# Designing a minibinder against a Bacillales glyoxalase

The binder covered a patch of a Bacillales glyoxalase formed by two helices and the loops beside them, a surface that mixes hydrophobic side chains with polar and charged groups. The binder, 63 residues long, faced this patch with its β-strands. All structures and effects on binding described here came from computation, and none was measured.

Target sequence: MELKHINLTVDNIGETREFLQTYFDFTLKTEAGKNPEVLLGKDGFILTLMQGKDVSYPKTFHIGFPQKSKEDVDNIHTSLKVAGYKVPDPKVTPHGYTFYIKAPGNFMIEVLAFI

Starting binder sequence: QKLDFKVIFFRRNVVTFYLDFKGKKYLVQFNKLKGISIASDEDVSEVREFLQENWDEIMERAQ

In silico complex, binder last:
């Protein structure tokens, strides 16, 4: 059994989708402006974005994107920083070399390389 | 003179690279929707102009 689908409710589907398409390898499967929008990730993963109002998440809620190397983590971090996103520097943790970014949909994303 | 750059992040809508221009290194991002971002506190008008003139070559070589 594989986890292959998550739905995330956001208050701005379009902005969240554009962010995920740009930096996290998602493609839009539905027409833009639908509720929900359906995004396809790697290996057939399905992310749906559903319209909500005043959406917030528990402080520790996040979704993770493991990278092949520390260099890949640094390159994504640098790319987000140049674009003007607020991205704390990556740190070594028991889980690996990681940083977090708040997506436009208000959920946290973890970008990490396992050590 | 020469277009001298190193890509660090390449996706369908965005490319991030280091550019060597007139003896200085610049961190640059091309975004299809938002345009050119350059990480600098200095006046980057000349660098931006150079990047705009070389856009097609940069996108071709970055693939």
């Amino acid at each position: 059994m594989e986890l292959k689908h998550i739905n995330l409710t956001v208050d701005n589907i379009g902005e969240t989708r554009e962010f995920l398409q740009t930096y996290f390898d998602f493609t839009l499967k539905t027409e833009a402006g639908k509720n929900p929008e359906v995004l396809l990730g790697k290996d057939g993963f399905i992310l749906t974005l559903m319209q909500g109002k005043d959406v917030s998440y528990p402080k520790t809620f996040h979704i993770g994107f493991p990278q092949k190397s520390k260099e890949d983590v640094d390159n994504i971090h640098t790319s987000l920083k140049v674009a003007g996103y607020k991205v704390p520097d990556p740190k070594v943790t028991p889980h690996g070399y990681t940083f977090y970014i708040k997506a436009p949909g208000n959920f946290m994303i973890e970008v990490l390389a396992f050590i | 003179q020469k277009l001298d750059f190193k890509v660090i992040f390449f996706r369908r809508n965005v490319v991030t690279f280091y550019l060597d221009f007139k003896g200085k290194k610049y961190l640059v991002q091309f975004n299809k929707l938002k345009g050119i971002s350059i990480a600098s506190d200095e006046d980057v008008s000349e660098v931006r102009e150079f990047l705009q003139e070389n856009w097609d070559e940069i996108m071709e070589r970055a693939q």

On the binder's first strand, I8 lay against target N75 and T78 and made a backbone hydrogen bond to N75. Binder F9 sat among target Y23, I76 and S79, and binder R11 formed a salt bridge with target D25. On the second strand, V14 met target T22 and T16 hydrogen-bonded to target S79. On the third, L27 rested on target T78 and V82, while Q29 hydrogen-bonded to target Y23 and the backbone of S79. Each candidate was built on the current lead, initially this starting design.

## The first strand and its neighbours

With F9Y, the modelled interaction got weaker. The tyrosine kept phenylalanine's contacts with target I76 and S79, but exchanged packing against Y23 for a hydrogen bond to that residue's backbone. Binder L33 also gained contact with target E18. The new bond may not have repaid the lost packing and the cost of taking a hydroxyl out of water. F9 was retained.

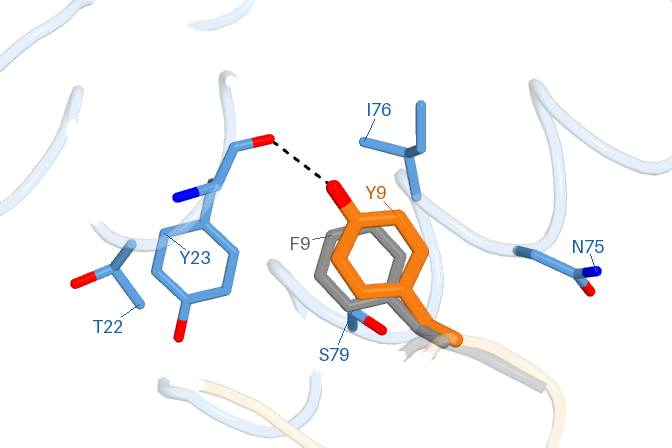
F9Y is shown with target T22, Y23, N75, I76 and S79, with the old side chain in gray, the new one in orange and target residues in blue. Dashes in these pictures mark polar contacts in a single prediction; the discussion ignores those that don't recur across predictions.

The candidate I8T+T16L+S37D+A39S scored far below the starting design. T8 only grazed target N75, without the backbone hydrogen bond, and L16 lay against target T78 instead of bonding to S79. D37 and S39 made fuller contact with target V82, and binder R12 and N13 picked up contacts, but binder F9 lost its packing with target Y23 and Q29 its hydrogen bond there. Peripheral gains apparently could not offset a disturbed centre, although no single substitution could be blamed. None was kept.

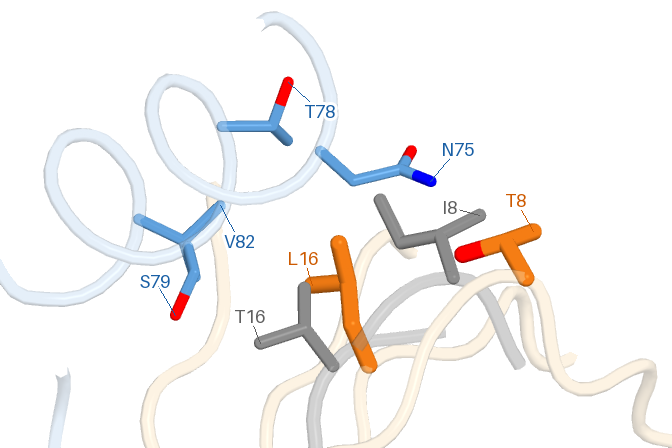
T16L and I8T are shown with target N75, T78, S79 and V82.

## The target helix around T78 and V82

A39L had a positive predicted effect and gave a new lead. Alanine in this binder loop had hardly reached target V82, whereas leucine settled against both K81 and V82. Binder S37 also closed on V82, and Q29 gained a hydrogen bond to target S79. The longer side chain probably helped by covering the valine and the hydrocarbon portion of the lysine.

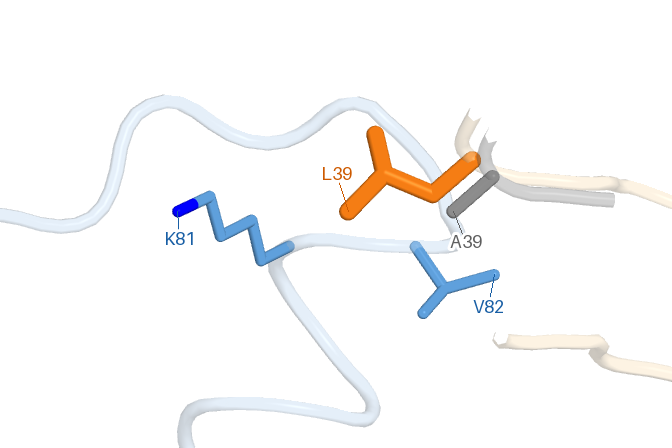
A39L is shown beside target K81 and V82.

The modelled interface improved with L27A, which was carried forward. Trimming this third-strand leucine removed most of its contact with target T78 and V82, but binder Y18, on the adjacent strand, now lay against T78 and hydrogen-bonded to it. The leucine may have been obstructing a neighbour better suited to threonine, which offers both a methyl and a hydroxyl group.

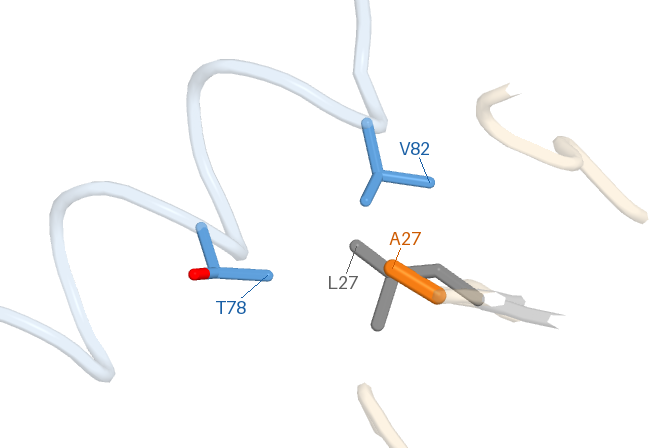
L27A is shown opposite target T78 and V82.

## The interface around target Q21 and T22

For I8V+F9A+V14G+L39F, the predicted effect was strongly negative, and the current lead stood. The binder could no longer be placed reliably on the target, so the new contacts could not be read. Binder I8, F9 and V14, which had together touched both target helices, all became smaller, while the residue facing target K81 and V82 grew. Lost hydrophobic packing was a plausible cause, as was glycine's poor fit to a β-strand, but these were not separated.

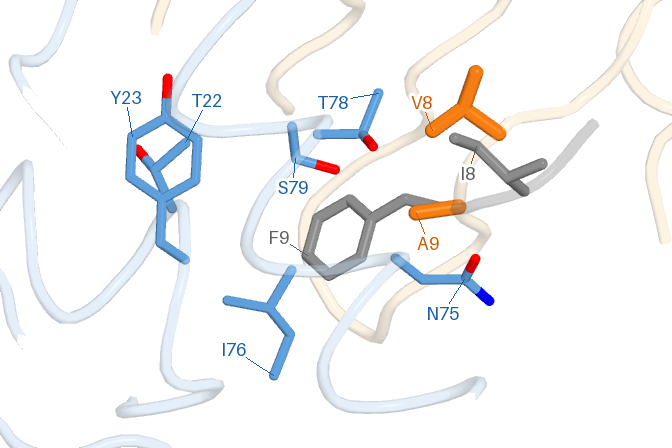
F9A and I8V are shown with target T22, Y23, N75, I76, T78 and S79.

N13Y left the modelled interaction essentially unchanged and was not adopted at this point. The loop asparagine had no stable partner on the target, while tyrosine reached Q21 and T22. Laying a ring over these polar residues seemed to bring little net benefit.

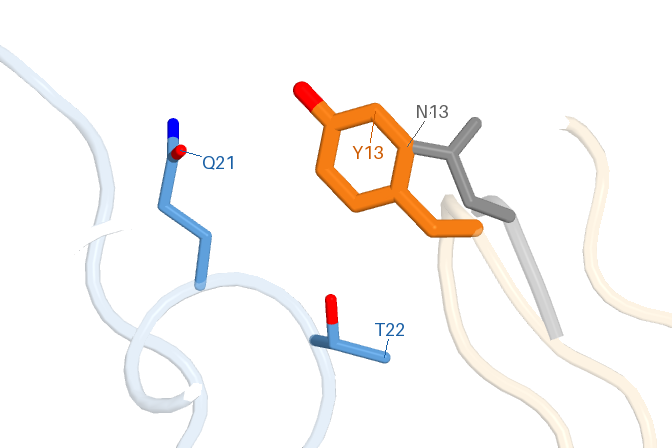
N13Y is shown near target Q21 and T22.

The candidate V14A+L33F was predicted to bind more tightly and became the current lead. Alanine largely withdrew from target T22, while F33 reached from a loop to target E18, where leucine had made no lasting contact. Binder N13 now met T22, binder Q29 added packing against target Y23, and binder N31 hydrogen-bonded to Y23. The ring may have covered the aliphatic part of the glutamate, or the smaller alanine may have let its neighbours approach. The gain could be assigned only to the pair.

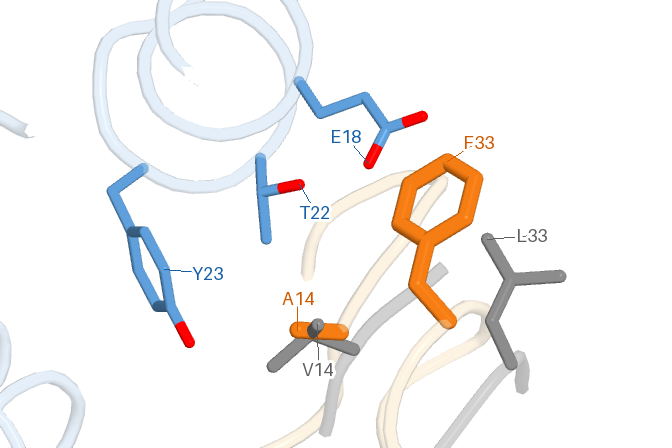
V14A and L33F are shown with target E18, T22 and Y23.

## The fourth strand near target A83 and Y85

The modelled interface deteriorated with Y18E+K34R, and the pair was set aside. Binder Y18 had rested on target T78, but glutamate in its place found no consistent partner. R34 preserved lysine's hydrogen bonds to target Y85 and the backbone of A83, and added packing against A83. Losing the tyrosine therefore looked the likelier cause, though Y18E was not tested alone.

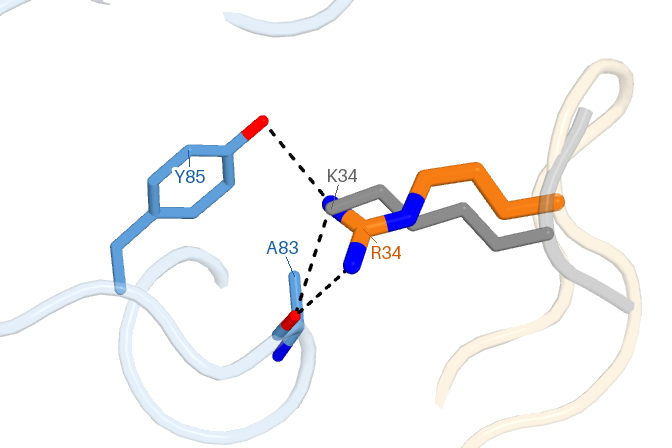
K34R is shown with target A83 and Y85.

K22G+K34R scored about level with the current lead, which stayed in place. Binder position 22, in a loop, made no regular target contact as either lysine or glycine. R34 again reproduced the bonds to target A83 and Y85, while binder N31 lost its bond to target Y23. Arginine appeared to be tolerated, supporting the suspicion that Y18E had hurt the previous candidate.

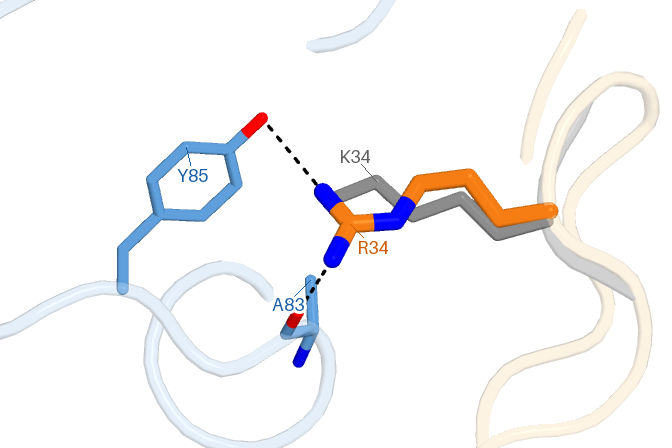
K34R is shown alongside target A83 and Y85.

## The third strand and nearby loops

With N13Y+V28A+F30L+E60R, the modelled interaction got stronger, and all four substitutions entered the lead. Y13 lay against target Q21, where asparagine had met T22, and binder F33 extended its contact to Q21. A28 stayed at the fringe of target V82, and neither position 30 nor helix position 60 engaged the target before or after. Meanwhile, binder Y18 lost its packing with target T78, Q29 its packing with target V82, and N31 its bond to target Y23.

These contacts did not clearly explain the gain. Since N13Y alone had been neutral in an earlier lead, its surroundings or adjustments within the binder may have mattered.

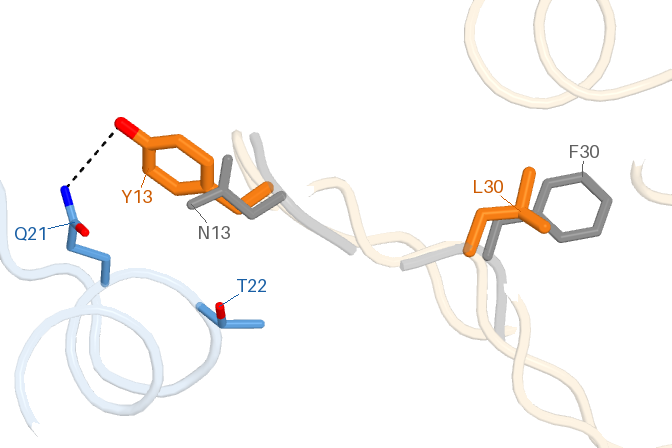
N13Y and F30L are shown with target Q21 and T22.

Q29N was predicted to bind much more weakly and was discarded. Glutamine had linked the target helices, lying against Y23 and hydrogen-bonding to it and to the backbone of S79. Asparagine only rested against target V82. It carries the same amide on a chain one methylene shorter, so reach was probably decisive.

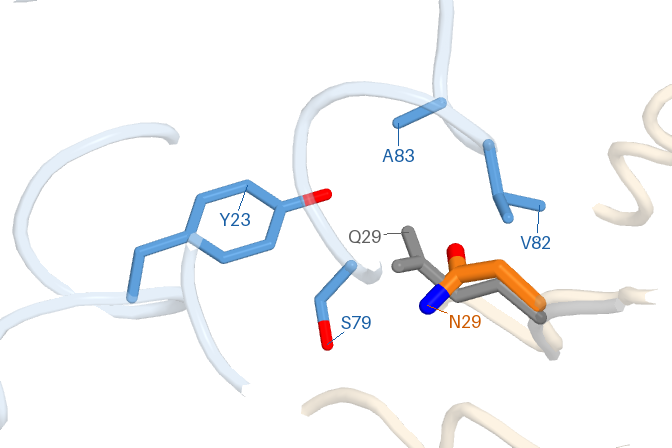
Q29N is shown among target Y23, S79, V82 and A83.

## The edge from target K81 to Y85

K34R alone had a neutral predicted effect, so lysine stayed. In this lead K34 only brushed target A83 and Y85, whereas arginine hydrogen-bonded to Y85 and the A83 backbone. Polar groups at an interface edge can also bond to water, which may explain why these bonds earned so little.

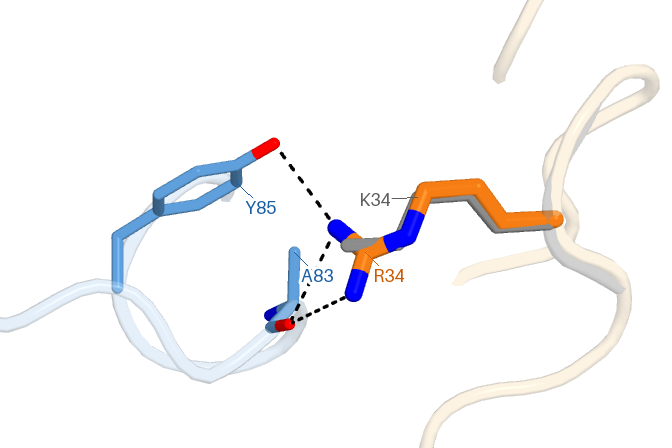
K34R is shown next to target A83 and Y85.

The modelled interface held steady with L39H, which was not carried forward. Histidine covered target K81 and V82 as leucine had. Together with the earlier gain over alanine, this suggested that enough bulk to reach them mattered more than a strictly aliphatic side chain.

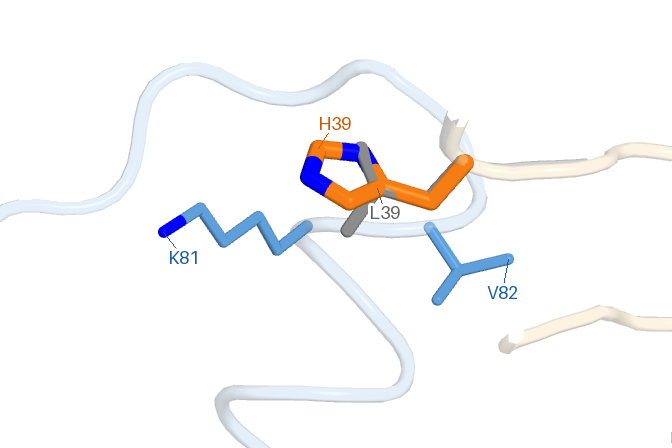
L39H is shown against target K81 and V82.

## The centre around target Y23

F9M+A28Y+Q29L+N31Y made the modelled interaction far weaker and was dropped. M9 kept contact with target Y23 and S79 but not I76. L29 touched target Y23 and V82, but its side chain could not form glutamine's hydrogen bonds. Y28 remained marginal, while Y31 bonded to target E18 and lay against T22. Binder L39 also shifted from target K81 to A83, and S37 lost its packing with V82. The missing bonds at position 29 echoed Q29N and offered a likely explanation, though the other substitutions may have contributed.

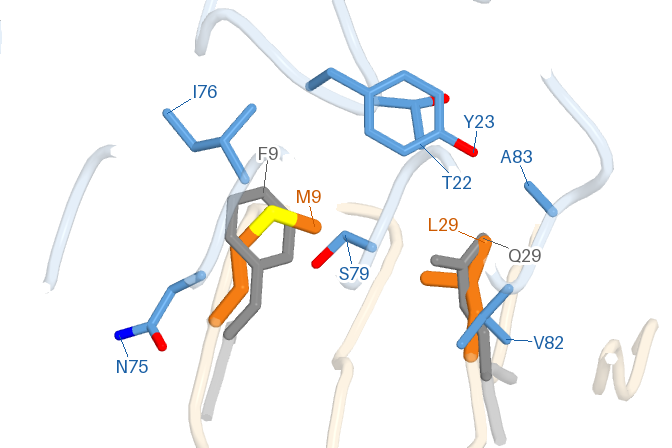
Q29L and F9M are shown with target T22, Y23, N75, I76, S79, V82 and A83.

## The edge from target E18 to D25

Y13M+F33L+K34V+L39F scored below the current lead and did not replace it. M13 met target T22 instead of Q21, and L33 kept target E18 but also let go of Q21. V34 lost lysine's faint contact with the target, while F39 still covered target K81 and V82. Uncovering Q21 was one plausible cause, but no substitution was isolated.

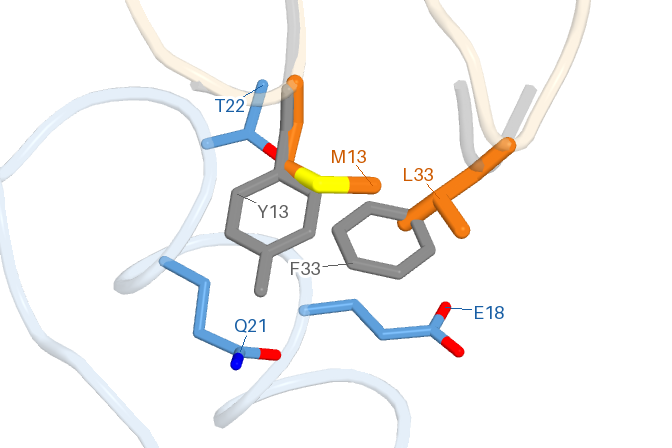
F33L and Y13M are shown with target E18, Q21 and T22.

R11K was predicted to bind about as tightly as the current lead, and arginine was retained. Lysine preserved the first strand's salt bridge to target D25 and added some packing against it. Either positively charged side chain seemed able to serve there.

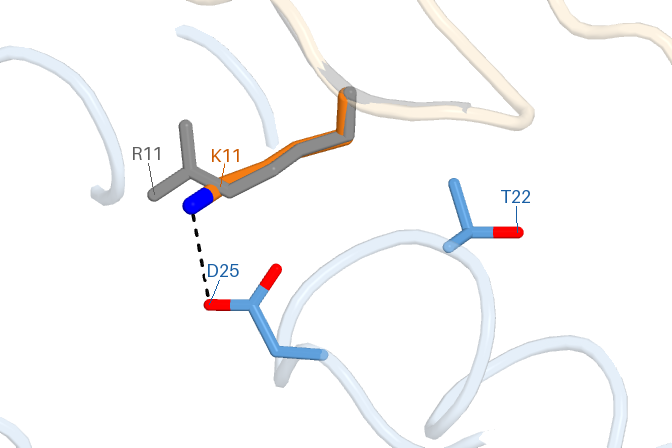
R11K is shown with target T22 and D25.

## The whole interface

The best design overall carried N13Y+V14A+L27A+V28A+F30L+L33F+A39L+E60R. It scored far above the starting design, and its interface was predicted with confidence.

Final binder sequence: QKLDFKVIFFRRYAVTFYLDFKGKKYAAQLNKFKGISILSDEDVSEVREFLQENWDEIMRRAQ

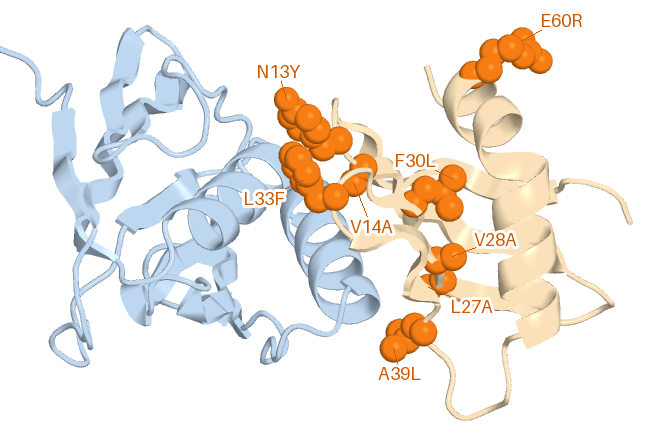
The final complex is shown with the target in pale blue, the binder in pale orange and the side chains that differ from the start as orange spheres.

At the centre, the predictions favored a glutamine at binder position 29, long enough to bond to target Y23 and the S79 backbone, and a phenylalanine at position 9 against target Y23, I76 and S79. Binder I8 against target N75 and T78, and the T16 hydroxyl at target S79, completed this centre, although those positions were changed only in groups.

Around it, the predictions favored a side chain larger than alanine at binder position 39, such as leucine or histidine, over target K81 and V82, and a small residue at position 27. Arginine or lysine at position 11 suited target D25. Aromatic residues at binder positions 13 and 33, near target Q21 and E18, and alanine at position 14 belonged to favorable combinations without earning individual credit.

The predictions argued against shortening binder Q29 or adding a hydroxyl to F9, and against combinations that stripped packing or hydrogen bonds from the centre. Extra contacts at the edges did not make up for those losses in the models.